The target is the ribonuclease P protein component from the Microgenomates group.

Target sequence: MLPRENRLVTKEDFNLVKEKGILLRTPFFLIIYFFRKDNKPSRFGFIVSTRVSKRAVDRNRIKRLLRDSIRILISEFKPGYDILFIAYKNCLSCSKDTLFLEVKENLKTKGLLK

Starting minibinder: NEEEELKELKEMKMLREIFRVYTADEMKEEGISPDSPEYEDVLRETGEEFADLFGGDNKEKLLAFLLSQ

Here is the predicted structure of the unmutated complex.
Amino acid sequence: MLPRENRLVTKEDFNLVKEKGILLRTPFFLIIYFFRKDNKPSRFGFIVSTRVSKRAVDRNRIKRLLRDSIRILISEFKPGYDILFIAYKNCLSCSKDTLFLEVKENLKTKGLLK
Amino acid sequence: NEEEELKELKEMKMLREIFRVYTADEMKEEGISPDSPEYEDVLRETGEEFADLFGGDNKEKLLAFLLSQ
Repeated sequence: MLPRENRLVTKEDFNLVKEKGILLRTPFFLIIYFFRKDNKPSRFGFIVSTRVSKRAVDRNRIKRLLRDSIRILISEFKPGYDILFIAYKNCLSCSKDTLFLEVKENLKTKGLLK
Repeated sequence: NEEEELKELKEMKMLREIFRVYTADEMKEEGISPDSPEYEDVLRETGEEFADLFGGDNKEKLLAFLLSQ
């Protein structure tokens, strides 16, 4: 589980929708990120639609894998970002290692990692 | 007031962009084209889920906006 200061939890936390966030399409998830222009820790949110799977166990596994990926990388993140992951169905068959690499490389390429 | 209304519209436009990109990608991956018989149902179901997640007290207004052109 991520530290509380790194969680996007509610719609009030979604600064992405109050400003123009940047969309980043990947094979496994849609990422929306927004730079808040503050010095507070970056925050992460994860959405897995019932369209991905109607089984809660599947959706919770995907959320857990994404959270674990972020936890591993947490010290490498630049501050001040809100980052939302919305899973595609391809996450159902994705291994833990593949998902981690997708998270790391896409965020690194966009400059969100130190 | 007018500034609050403009801010709400900008927020709804951003949500609609996210919704459209996400839904188009998911439907393409699932092999659902605009000609598919399930297209409108999938669009509405996904829109309802987005409205539930992001709409708060304005779920119905947001849903109508997400499904509009």

All structures and binding effects described here come from computation, and none has been measured.

The first candidate changes Y to D at position 22, in the binder's first helix. The tyrosine rests against the target's L30, I86, A87 and Y88 and hydrogen bonds to the backbone of A87. In this model, the mutation appears to leave the binder far worse at binding. No reliable bound structure emerges. Aspartate is probably too short for that hydrogen bond, and it brings a charge to a largely nonpolar patch.

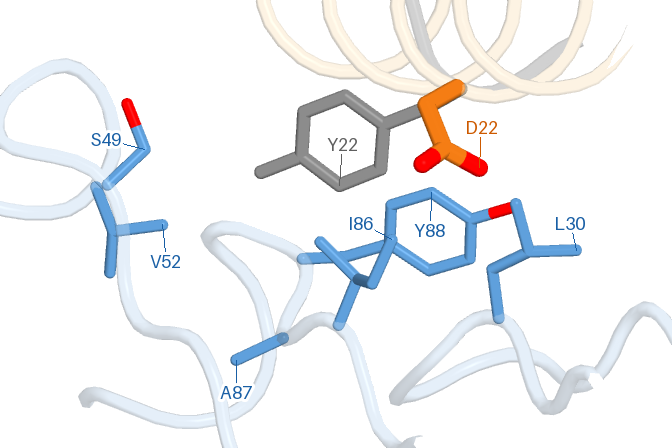
Y to D at position 22, overlaid on the parent's pose near target L30, I86, A87 and Y88, with the old side chain gray, the new one orange and target residues blue. Each close-up shows one of several predicted models, with close polar atoms joined by dashes; the discussion ignores those that don't recur across predictions.

Next comes E to L at position 11, earlier in the same helix, where the glutamate lies against the target's V17 and K18. Set beside the parent, the best design so far, this candidate is predicted to be much worse. Its placement on the target becomes uncertain. Leucine could suit a valine neighbor, but it gives up a negative charge that may matter near a lysine.

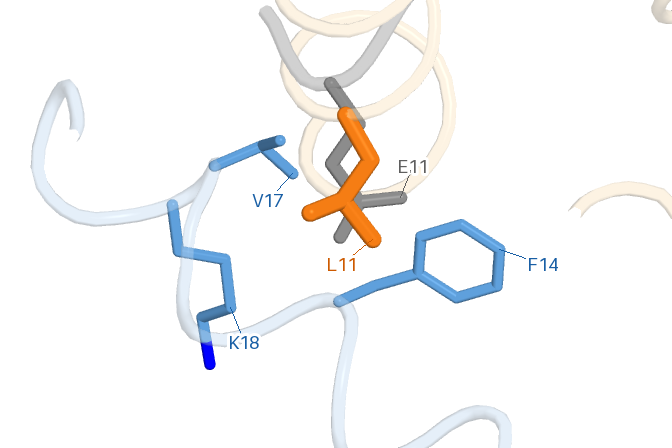
E to L at position 11, with target F14, V17 and K18.

S to D at position 36 alters a binder loop residue that makes no consistent contact with the target. The computed verdict on binding is unfavorable. Aspartate makes no lasting contact either, so the interface doesn't explain the loss.

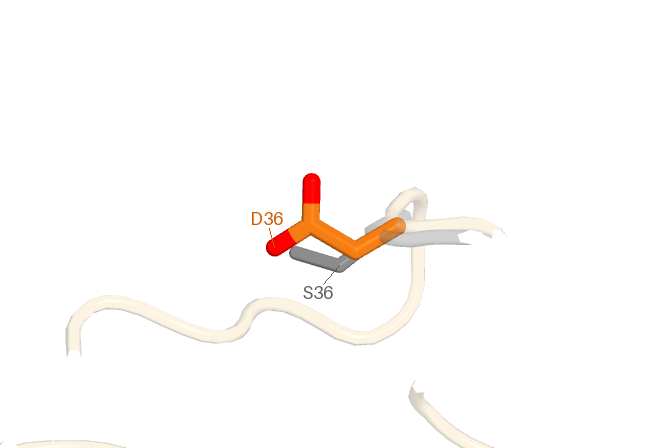
S to D at position 36, with no target residue close enough to show.

Another loop mutation, G to Q at position 56, replaces a glycine that just grazes the target's K11. Carrying it, the modelled complex appears far less stable than the parent's, and the binder has no dependable position. Glycine allows backbone angles that other residues find costly, so glutamine may strain the loop or simply lack room.

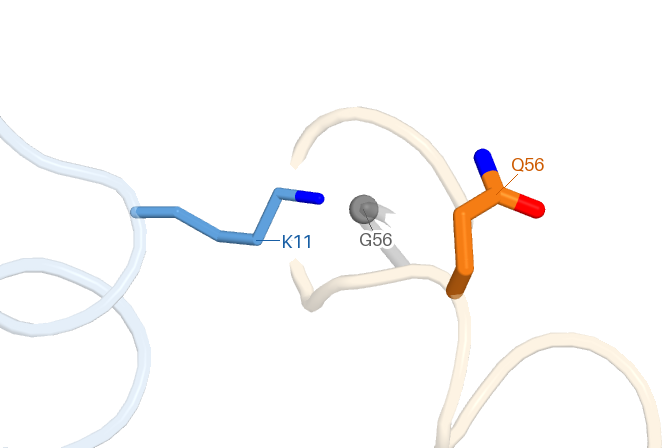
G to Q at position 56, with target K11.

In the binder's second helix, V to E at position 42 swaps out a valine that leans on the target's R51. The predicted interaction keeps about the strength of the parent's. Glutamate holds that contact and adds a salt bridge to R51, while the binder's Y22 loses touch with the target's L30. The gain and loss may cancel, or R51 may have enough acidic partners already. The parent keeps its valine.

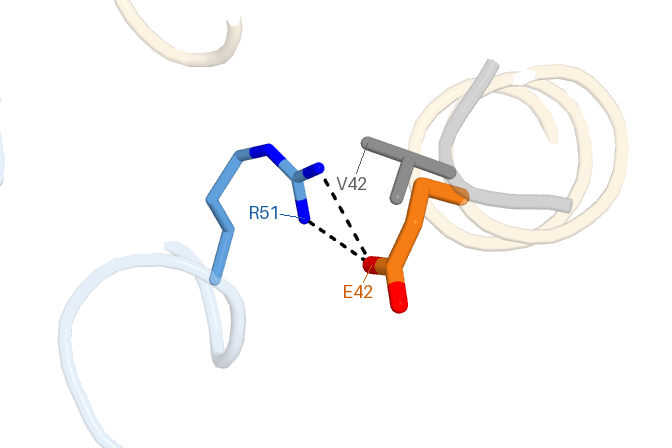
V to E at position 42, with target R51.

E to D at position 11 shortens the glutamate beside the target's V17 and K18 while keeping its charge. The mutation is expected to compromise affinity. Aspartate still touches both residues, so the contacts offer no clear cause. Taken with the leucine result, this suggests that both charge and length count here, though aspartate's weaker tendency to form helices could also contribute.

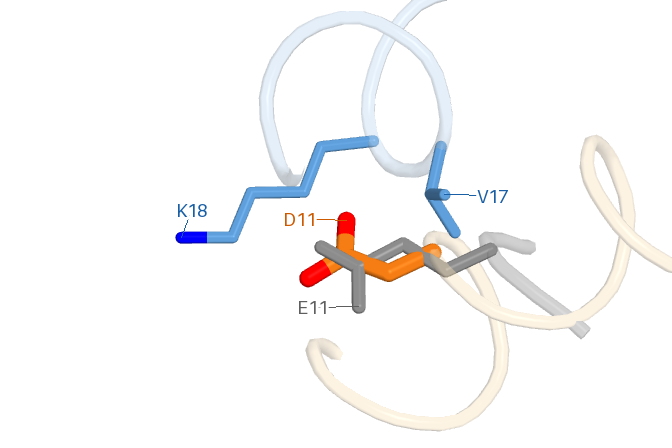
E to D at position 11, with target V17 and K18.

One helical turn along is M to V at position 14. The binder's methionine stretches across the target's V17, K20 and G21. The model has this candidate binding far worse. Valine still meets V17 and K20 but no longer reaches G21. A long, flexible side chain can settle close to the backbone at a glycine, which a short, branched one probably cannot manage from here.

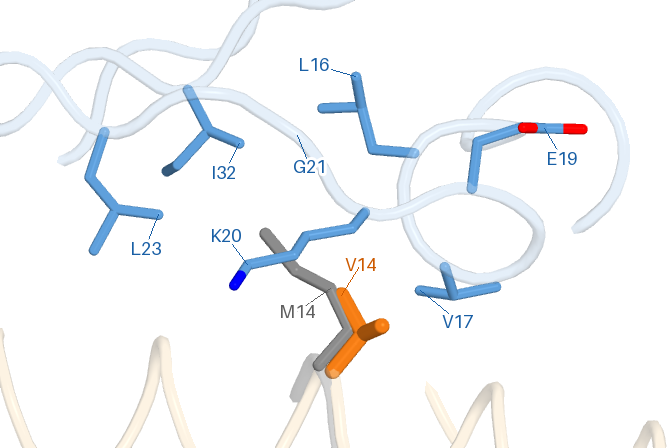
M to V at position 14, with target residues including V17, K20 and G21.

E to L at position 45, in the second helix, replaces a glutamate that forms a salt bridge with the target's R51. Against the parent, the prediction is much worse, with no trustworthy arrangement of the two chains. Leucine cannot pair with arginine's charge, and a greasy side chain may be a poor fit for this polar spot.

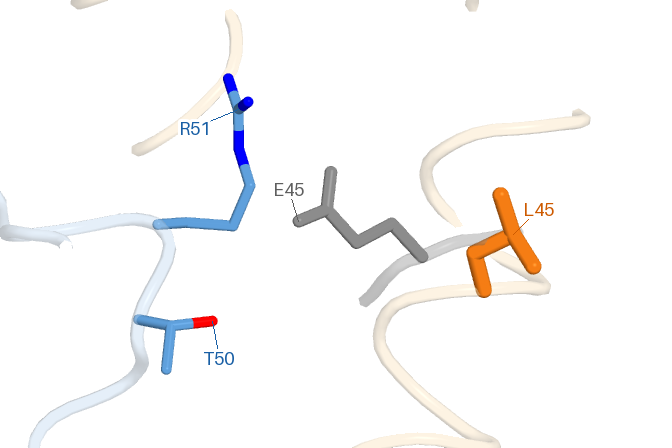
E to L at position 45, overlaid on the parent's pose, with target T50 and R51.

The next candidate has E to D at position 30, late in the first helix. This glutamate also forms a salt bridge with the target's R51, and it lies alongside K89. The computed effect on binding is neutral. Aspartate preserves both contacts and adds a salt bridge to K89, so a shorter acid seems adequate between these basic residues. With no clear gain, the parent stays as it is.

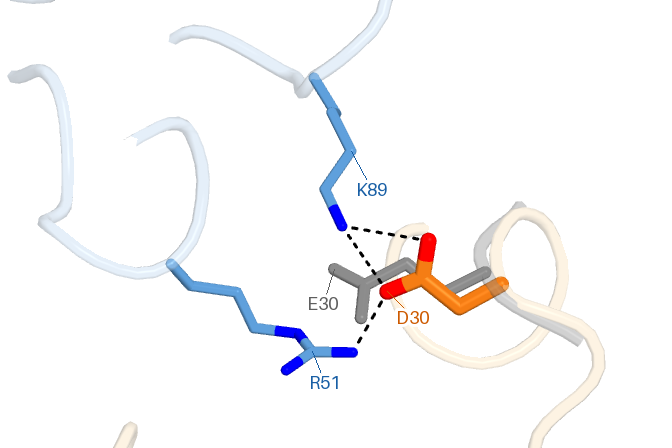
E to D at position 30, with target R51 and K89.

F to Y at position 54 adds a hydroxyl to a second-helix ring that nestles against the target's F14 and I47. With it, the complex is predicted to be far less stable, and the model cannot place the binder with confidence. The likely problem is that the hydroxyl needs space and a hydrogen bond partner, and this nonpolar site may offer neither.

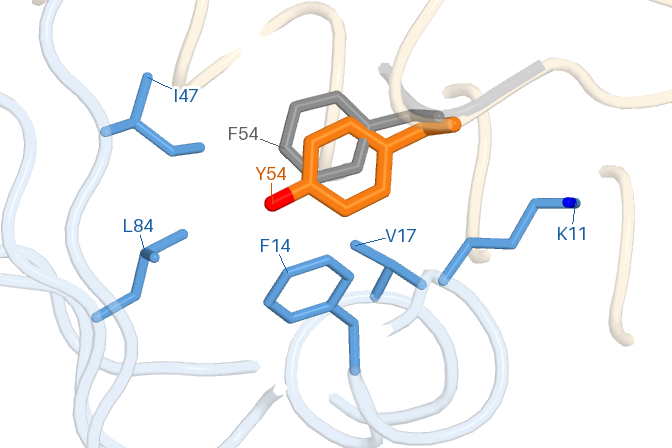
F to Y at position 54, overlaid on the parent's pose, with target residues including F14 and I47.

Back in the first helix, I to L at position 18 changes the side chain that meets I32 on a strand of the target. The modelled interaction loses a great deal of strength, and no convincing bound structure remains. The two residues are the same size and similarly hydrophobic but branch at different carbons, which suggests that this site is particular about shape.

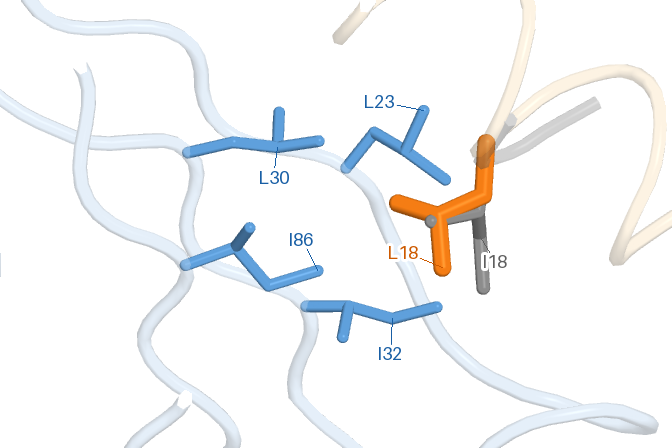
I to L at position 18, with target L23, L30, I32 and I86.

E to M at position 30 puts an uncharged side chain in place of the glutamate that bridges to the target's R51 and touches K89. The mutation is predicted to cut affinity sharply, and the binding geometry is left unresolved. Since aspartate is tolerated here, negative charge looks like the feature that matters.

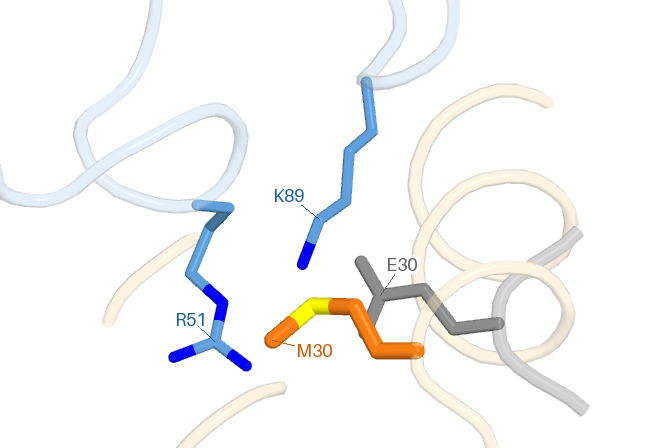
E to M at position 30, with target R51 and K89.

A turn earlier in the helix sits E to M at position 26. That glutamate contacts the target's Y88 and hydrogen bonds to the backbone of K89. In this model, the binder appears far better at binding. Methionine gives up the hydrogen bond and lies against R51 instead. Meanwhile, the binder's E29 moves into contact with K89 and hydrogen bonds to the backbones of K89 and N90. Methionine may suit the carbon-rich stem of the arginine while freeing those backbone groups for E29. This candidate becomes the parent.

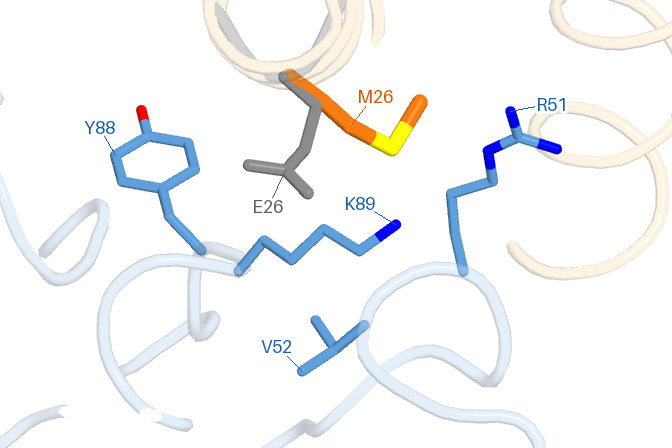
E to M at position 26, with target R51, V52, Y88 and K89.

On that background comes E to Q at position 29. The glutamate now touches the target's Y88 and K89, with hydrogen bonds to the backbones of K89 and N90 and to the N90 side chain. Compared with the new parent, the prediction is better. Glutamine keeps the Y88 contact and a hydrogen bond to N90, but trades the earlier backbone bonds for one to the backbone of P27. Its amide can donate a hydrogen bond to a carbonyl, as a charged glutamate cannot, which may explain the gain. Q29 is carried forward along with M26.

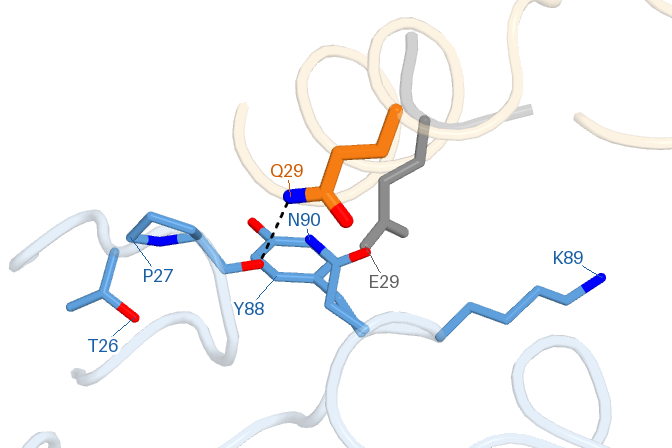
E to Q at position 29, with target P27, Y88, K89 and N90.

E to S at position 49 trims a second-helix glutamate that sits against the target's S49 and T50, hydrogen bonding to both and to the T50 backbone. The computed call is unfavorable. Serine only brushes T50, apparently too short to sustain those bonds. The first helix shifts too: the binder's M14 and L15 leave the target's V17 for K18, M14 loses K20, and I18 picks up L23. The parent keeps E49.

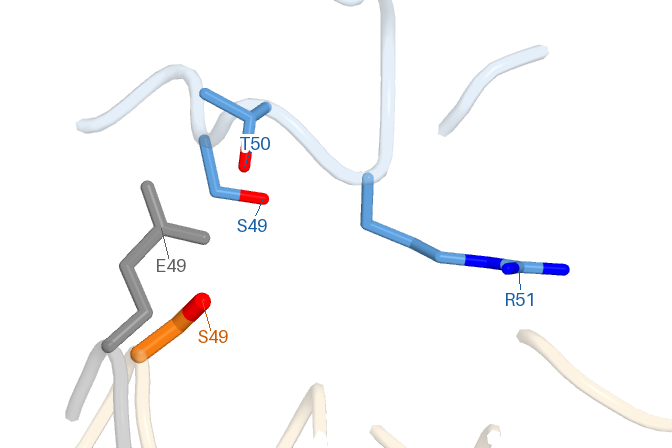
E to S at position 49, with target S49, T50 and R51.

E to N at position 45 revisits a glutamate that, in the current parent, no longer holds its salt bridge to the target's R51 or any other regular contact. The modelled complex appears about as stable as the parent's. Asparagine also stays clear of the target. The contrast with leucine may reflect a preference for polar residues or the change of parent, and these candidates cannot separate the two. The glutamate stays.

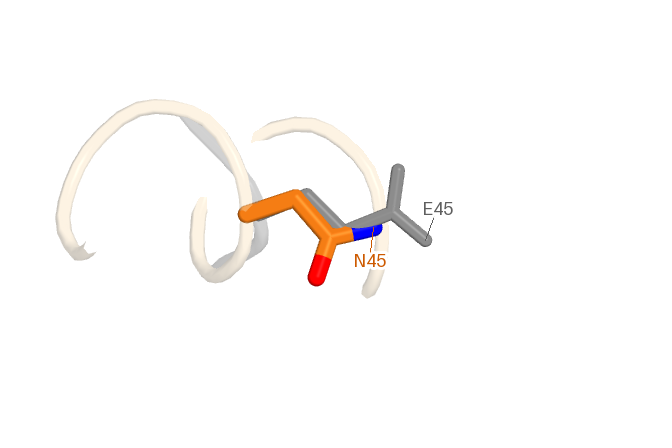
E to N at position 45, with no target residue close enough to show.

The best design overall carries E to M at position 26 and E to Q at position 29. It is predicted to bind far better than the starting minibinder, with a confidently modelled interface.

Final sequence: NEEEELKELKEMKMLREIFRVYTADMMKQEGISPDSPEYEDVLRETGEEFADLFGGDNKEKLLAFLLSQ

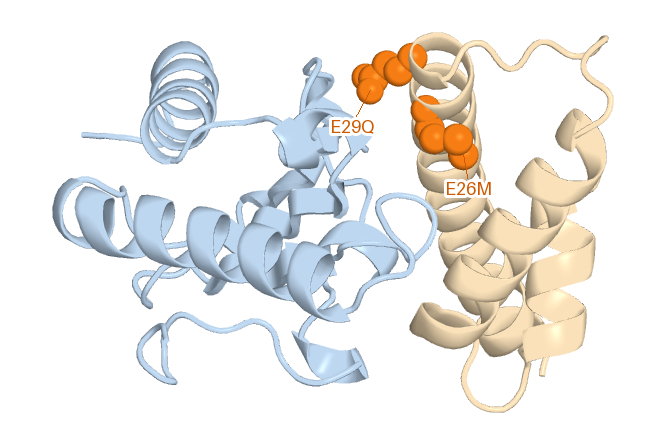
The final complex, with the target pale blue, the binder pale orange and the mutated side chains as orange spheres.

The predictions favor a binder that covers this target's nonpolar surface with closely fitted side chains. That means a long methionine at position 14 reaching the target's G21, isoleucine at 18 against I32, tyrosine at 22 over L30 and I86 through Y88, and phenylalanine at 54 against I47. Even the conservative swaps tried at 18 and 54 fare badly.

Around that core, the predictions favor glutamate at binder position 11 near the target's K18, either acid at 30 beside R51 and K89, and a glutamate at 49 long enough to hydrogen bond with S49 and T50. Yet this lysine- and arginine-rich target doesn't reward acids everywhere: methionine does better at 26, against R51 and Y88, and glutamine does better at 29, between P27 and N90. The modelled results argue against shortening the side chains at 11, 14, 22 or 49, putting hydrophobic residues at 11, 30 or possibly 45, and disturbing the binder's loop residues S36 and G56.